# Shaping a minibinder for an archaeal target

A methionine in a loop, flanked by a helix and a stretch of accessible backbone, marked the site studied on the archaeal Sjogrens syndrome scleroderma autoantigen 1. Every structure and binding effect described here was computed, not measured.

Target sequence: MAAGSEDYLKRMSDALRSGAKMLSEICPVCSSPIFQIDNELWCLRCERRVVKVKEEDEAMAAFTPYVLTRLEGVIASKIDELSALLSKTADPQEVLHITQAIDGLLETLAKSRKLGGETR

Starting 65-residue minibinder: EDLAEEFYRLVELIPDEEDREAWRRQLEWVEEIFERSEKYSEETRELVAEAMIEALRQHLEEEAA

A model of the two together, with the target as the first chain:
């Protein structure tokens, strides 16, 4: 399905009509061009604002492994906090909600590890 | 396809000279970026070129309204 490509084309077209400026830099997530709109940097494929340090591209080369490692640490810390809550909670509804939250965090962790290439 | 040639052809349809120059400079800027950067795939380059043309066509339609 190519529907996502047409939506992206439309967003680029609309941005260019509004005077957006394409930069030589690429999105660290999807490698799409970064556009500057009103002094904000955007990836139009991800539809997210990007913060970029322009002067040292070495930080960008290390960006993905660093960000993924930090994200995994945050996820692990959050799971530990939820596990502690789970051990204190007797209400069946709260148990269900906490378990669902942990499941979502584990799913995110698995995706992060796949992106980092640690799984073999 | 020569999308740059089509772009310049469409630019000549804009009635305001200042507006025409702004659009020409935008294409020149995009071409300079692609020439300096090898990070972009050919698919991305084509999508940007198509987006430029579509943006200009929509601009022309709004000017005619």
């Amino acid at each position: 399905m190519a529907a996502g490509s047409e939506d992206y084309l439309k967003r680029m077209s609309d941005a260019l009509r509004s005077g957006a400026k394409m930069l030589s830099e690429i999105c660290p997530v999807c490698s799409s061009p970064i556009f500057q709109i009103d002094n904000e940097l955007w990836c139009l494929r991800c539809e997210r604002r990007v913060v970029k340090v322009k002067e040292e591209d070495e930080a960008m080369a290390a960006f993905t492994p660093y960000v993924l490692t930090r994200l995994e640490g945050v996820i692990a810390s959050k799971i530990d906090e939820l596990s502690a809550l789970l051990s204190k909670t007797a209400d069946p509804q709260e148990v269900l909600h906490i378990t669902q939250a942990i499941d979502g965090l584990l799913e995110t962790l698995a995706k992060s590890r796949k992106l980092g290439g640690e799984t073999r | 396809e020569d999308l740059a040639e089509e772009f310049y052809r469409l630019v000549e349809l804009i009635p305001d000279e200042e507006d025409r120059e702004a659009w020409r400079r935008q294409l020149e800027w995009v071409e300079e970026i692609f020439e300096r950067s090898e990070k972009y795939s050919e698919e991305t380059r084509e999508l940007v070129a198509e987006a430029m043309i579509e943006a200009l066509r929509q601009h022309l339609e709004e000017e005619a309204a």

The binder surrounded that methionine, target Met22, with Val30, Ile33 and Phe34 from helix 2 and Val48 from helix 3. Helix 3 also ran along the target helix bearing Tyr8 and Arg17. Below, residues belong to the binder unless marked as the target's.

## 1. Positions 32, 58 and 61

With glutamate 32 to arginine, glutamine 58 to aspartate and glutamate 61 to alanine, predicted engagement persisted about unchanged, and the start remained the working design. Asp58 still lay against target Arg17 and gained a salt bridge to target Lys10, perhaps offset by repulsion from target Asp14. The other positions made no steady contact.

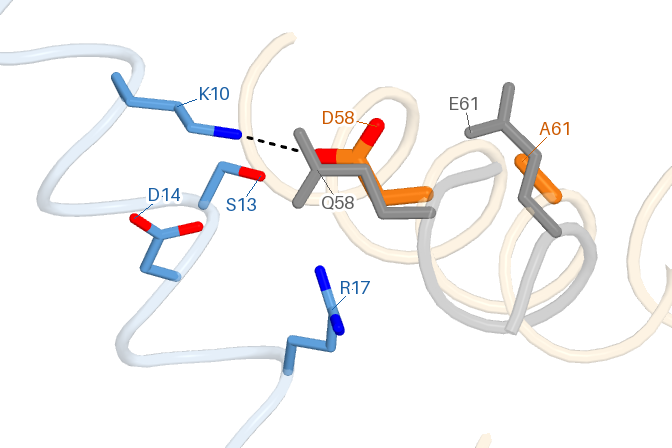
Glutamine 58 to aspartate and glutamate 61 to alanine (old side chains gray, new orange), with target Lys10, Asp14 and Arg17 (blue). Each close-up shows one of several predicted models, with close polar atoms joined by dashes; the text follows the consensus of the predictions, so the two can differ.

## 2. Positions 50 and 55

Glutamate 50 to tyrosine with alanine 55 to tryptophan gave a far weaker predicted hit, with no reliable placement. Ala55 had nestled against target Ser13 and Arg17, where an indole ring may not fit; Glu50 had only grazed target Leu9.

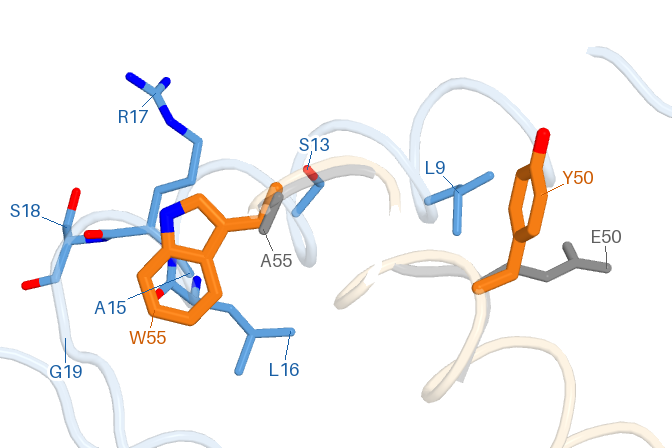
Alanine 55 to tryptophan and glutamate 50 to tyrosine, overlaid on the earlier pose near target Leu9, Ser13 and Arg17.

## 3. Positions 33 and 55

With isoleucine 33 to serine and alanine 55 to lysine, the binder was predicted to underperform badly, and its position became uncertain. Serine probably sacrificed Ile33's packing against target Met22, Leu23 and Ser24, while lysine would bring positive charge beside target Arg17.

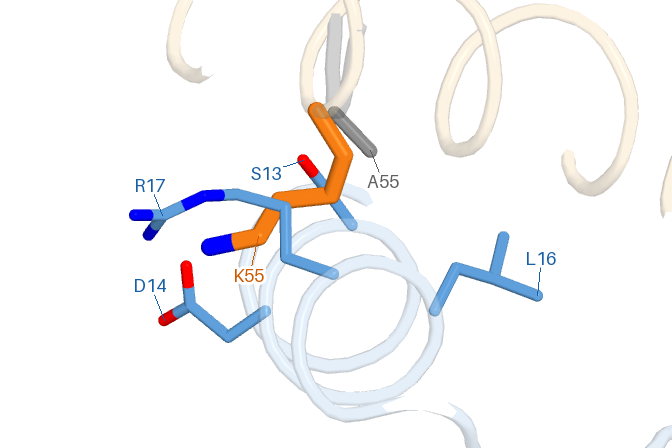
Alanine 55 to lysine, overlaid on the earlier pose near target Ser13 and Arg17.

## 4. Positions 29, 55 and 59

After tryptophan 29 to threonine, alanine 55 to aspartate and histidine 59 to glutamate, modelled engagement waned sharply, leaving no trustworthy pose. Trp29 had covered target Lys21 and hydrogen-bonded to target Met22's backbone. Losing that, or crowding position 55, may have outweighed any attraction to target Arg17.

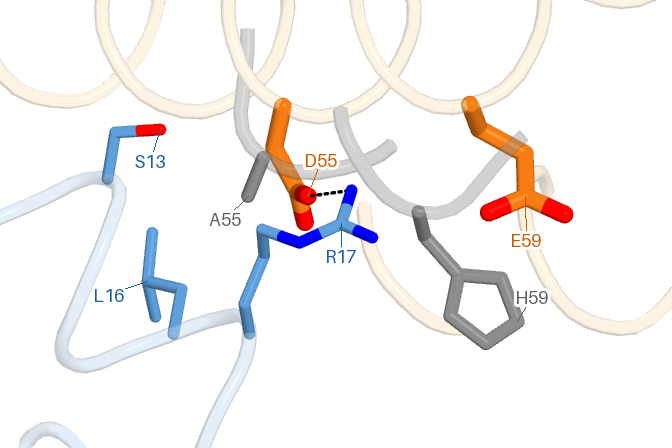
Alanine 55 to aspartate and histidine 59 to glutamate, with target Ser13, Leu16 and Arg17.

## 5. Positions 26, 33 and 34

Glutamine 26 to valine, isoleucine 33 to methionine and phenylalanine 34 to tryptophan made a weaker predicted hit that could not be placed confidently. Ile33 and Phe34 had both touched target Met22, so shape may matter there as well as hydrophobicity.

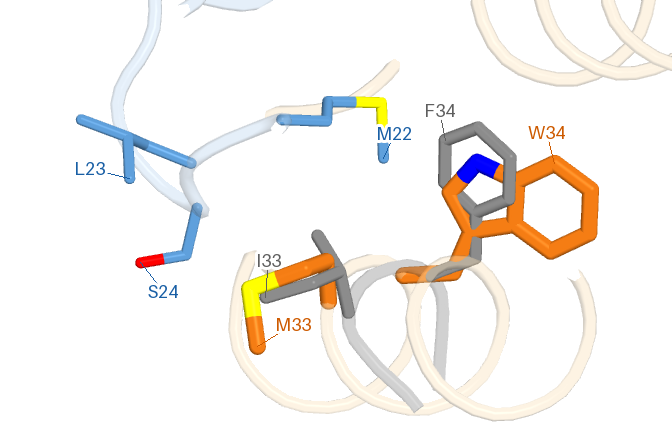
Isoleucine 33 to methionine and phenylalanine 34 to tryptophan, with target Met22, Leu23 and Ser24.

## 6. Positions 30 and 40

With valine 30 to isoleucine and tyrosine 40 to phenylalanine, the mutant outperformed the working design in prediction and replaced it. Ile30 kept target Met22 in contact, perhaps more snugly. Phe40 surrendered hydrogen bonds to the backbone of target Leu23, Ser24 and Glu25, but rested against target Ser24, Ile26 and Pro33. Neither mutation was tested alone.

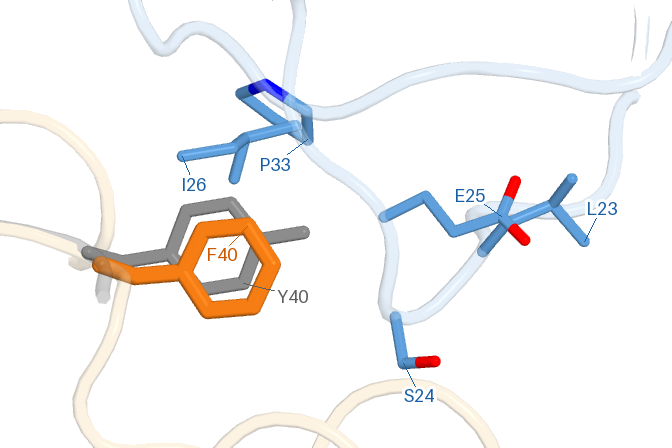
Tyrosine 40 to phenylalanine, with target Ser24, Ile26 and Pro33.

## 7. Positions 26, 51 and 58

After glutamine 26 to tyrosine, alanine 51 to tyrosine and glutamine 58 to glutamate, predicted engagement fell steeply, without a dependable pose. Gln26 had hydrogen-bonded to the backbone of target Leu16 and Ala20, and Ala51 had sat against target Met12 and Ser13. Rings plausibly crowded both places.

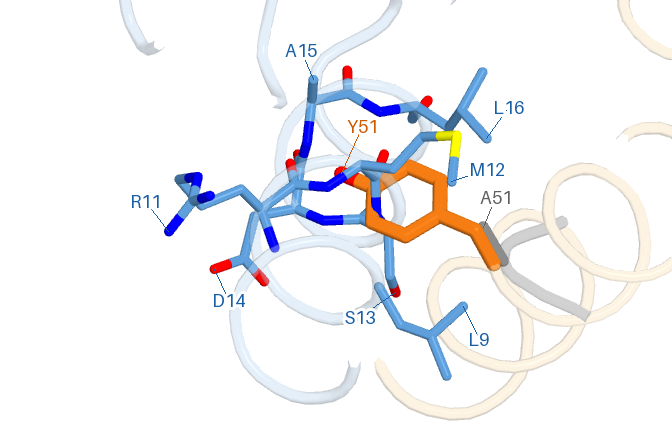
Alanine 51 to tyrosine, overlaid on the earlier pose near target Met12 and Ser13.

## 8. Positions 1, 32 and 65

Glutamate 1 to serine, glutamate 32 to arginine and alanine 65 to glutamine produced a stronger predicted hit, which became the working design. None touched the target steadily before or after, so contacts did not explain the gain.

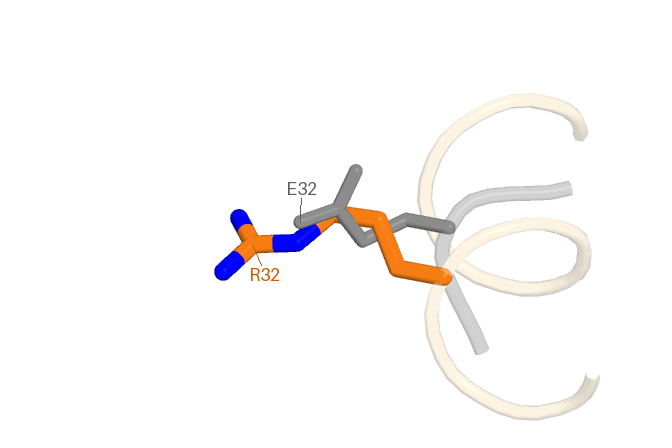
Glutamate 32 to arginine, with no target residue near enough to draw.

## 9. Positions 13, 23, 44 and 60

With leucine 13 to glutamine, tryptophan 23 to tyrosine, threonine 44 to asparagine and leucine 60 to isoleucine, the binder was computed to outperform the working design, and all four were kept. Asn44 retained contact with target Pro33 and added a hydrogen bond to target Ser31's backbone. Position 23 loosened its hold on target Arg17, while 13 and 60 stayed off the interface.

Elsewhere, Gln26 settled against target Leu16, and salt bridges joined Lys39 to target Glu25 and Glu43 to target Arg45. These additions may together explain the improvement.

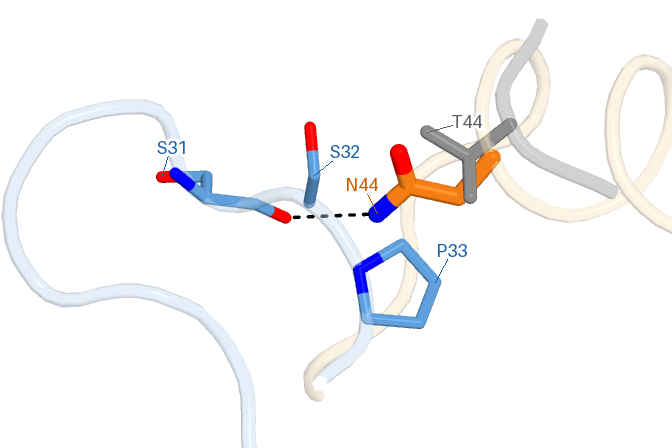
Threonine 44 to asparagine, with target Ser31, Ser32 and Pro33.

## 10. Positions 39, 44, 52 and 59

After lysine 39 to methionine, asparagine 44 to phenylalanine, methionine 52 to tyrosine and histidine 59 to asparagine, expected engagement waned greatly, and no convincing pose emerged. The replacements could supply neither Lys39's salt bridge nor Asn44's side-chain hydrogen bonding, and Tyr52 may have crowded target Leu16.

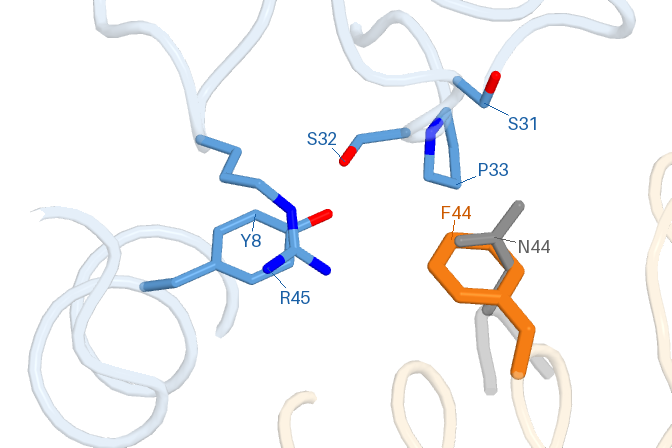
Asparagine 44 to phenylalanine, overlaid on the earlier pose near target Tyr8, Ser31 and Pro33.

## 11. Positions 61 and 62

Glutamate 61 to alanine with glutamate 62 to alanine gave a comparable predicted hit and was not kept. Glu62's salt bridge to target Arg17 disappeared, suggesting that this pair contributed little.

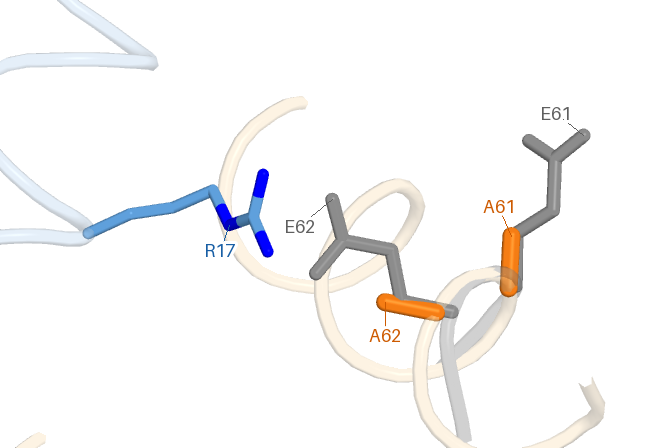
Glutamates 61 and 62 to alanine, with target Arg17.

## 12. Positions 30, 43, 47 and 62

With isoleucine 30 to phenylalanine, glutamate 43 to aspartate, leucine 47 to tryptophan and glutamate 62 to tryptophan, the modelled binder greatly underperformed the working design. Phe30 additionally reached target Leu16, and Trp47 spread from target Tyr8 onto target Ser5, Leu9 and Met12. However, Val48 left target Met22, and the salt bridges to target Arg45 and Arg17 vanished. Extra bulk may have disturbed the fit.

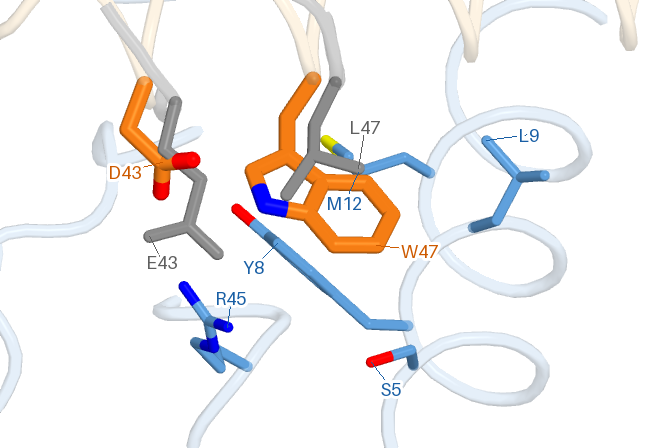
Leucine 47 to tryptophan and glutamate 43 to aspartate, with target Tyr8, Met12 and Arg45.

## 13. Positions 39, 44, 50 and 59

After lysine 39 to histidine, asparagine 44 to tyrosine, glutamate 50 to histidine and histidine 59 to serine, predicted engagement dropped sharply. Tyr44 hydrogen-bonded to target Arg45 and target Cys30's backbone, and Ser59 to target Arg17. Yet position 39 lost target Glu25 and Ile26, and Glu43 lost its salt bridge, possibly costing more than the new bonds repaid.

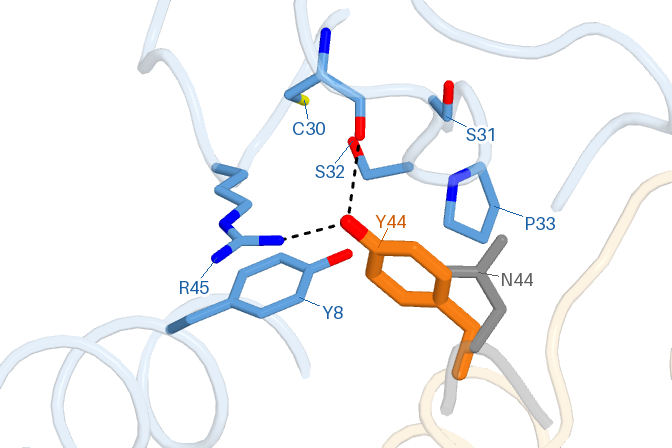
Asparagine 44 to tyrosine, with target Tyr8, Cys30, Pro33 and Arg45.

## 14. Positions 46 and 58

Glutamate 46 to arginine with glutamine 58 to aspartate yielded a comparable computed hit, and the working design stayed. Position 46 made no steady contact. As in mutant 1, Asp58 paired with target Lys10 while nearing target Asp14, so attraction and repulsion perhaps cancelled.

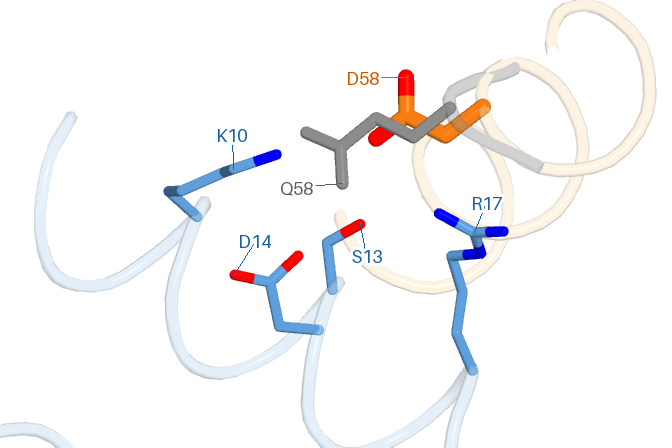
Glutamine 58 to aspartate, with target Lys10, Asp14 and Arg17.

## 15. Positions 30, 43 and 59

With isoleucine 30 to leucine, glutamate 43 to glutamine and histidine 59 to serine, the binder was predicted to underperform. Leu30 still touched target Met22 and position 59 still grazed target Arg17, but neutral Gln43 lost target Arg45. That loss, or leucine's different branching, may have outweighed gains such as Ser37's hydrogen bond to target Ser24's backbone.

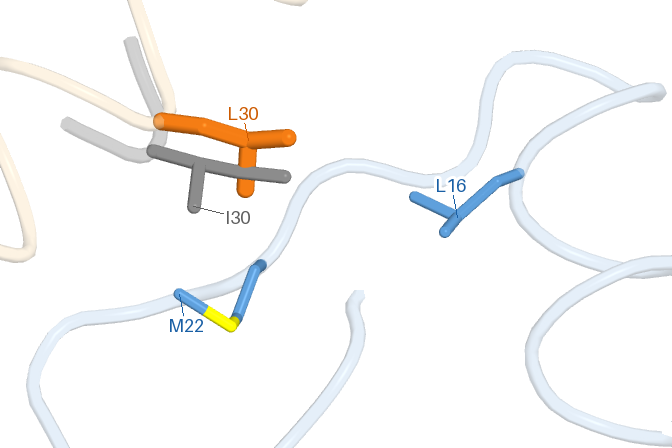
Isoleucine 30 to leucine, with target Leu16 and Met22.

## 16. Positions 26, 33, 39 and 48

After glutamine 26 to leucine, isoleucine 33 to leucine, lysine 39 to tyrosine and valine 48 to phenylalanine, modelled engagement waned severely and the placement was unresolved. Likely costs included Gln26's hydrogen bonds, Lys39's salt bridge and crowding around target Met22.

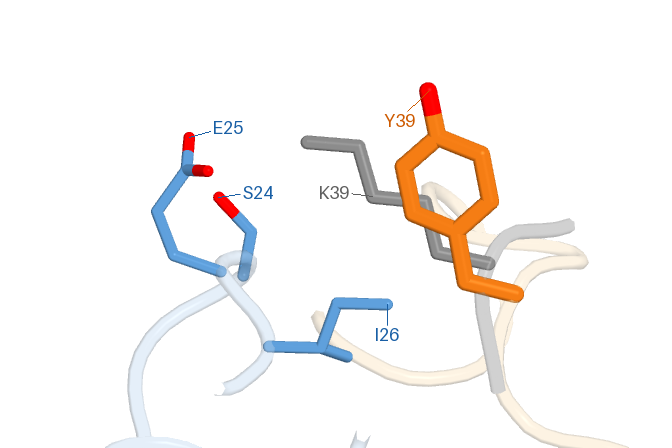
Lysine 39 to tyrosine, overlaid on the earlier pose near target Ser24, Glu25 and Ile26.

## What the target wanted

Mutant 9, which also carried the mutations of mutants 6 and 8, was best overall. It was predicted to be far better than the start, with a confidently modelled interface.

Final sequence: SDLAEEFYRLVEQIPDEEDREAYRRQLEWIERIFERSEKFSEENRELVAEAMIEALRQHIEEEAQ

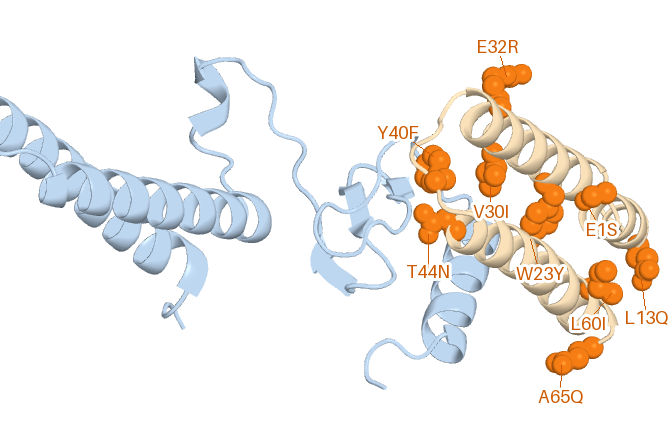
The final complex, with the target pale blue, the binder pale orange and side chains differing from the start as orange spheres.

The predictions favored a hydrophobic cradle of Ile30, Ile33, Phe34 and Val48 around target Met22, supported by Phe40 on target Ile26 and Pro33, Leu47 on target Tyr8 and Met52 on target Leu16. They favored hydrogen bonds to the target backbone from Gln26, Trp29 and Asn44, and complementary charges at Lys39 and Glu43, facing target Glu25 and Arg45. Positions 58, 61 and 62 tolerated some change.

They disfavored replacing the small Ala51 and Ala55, adding rings to the cradle or position 44, and trading away the salt bridges at 39 and 43 for broader contact. Because mutations always came in groups, these individual preferences remained inferences.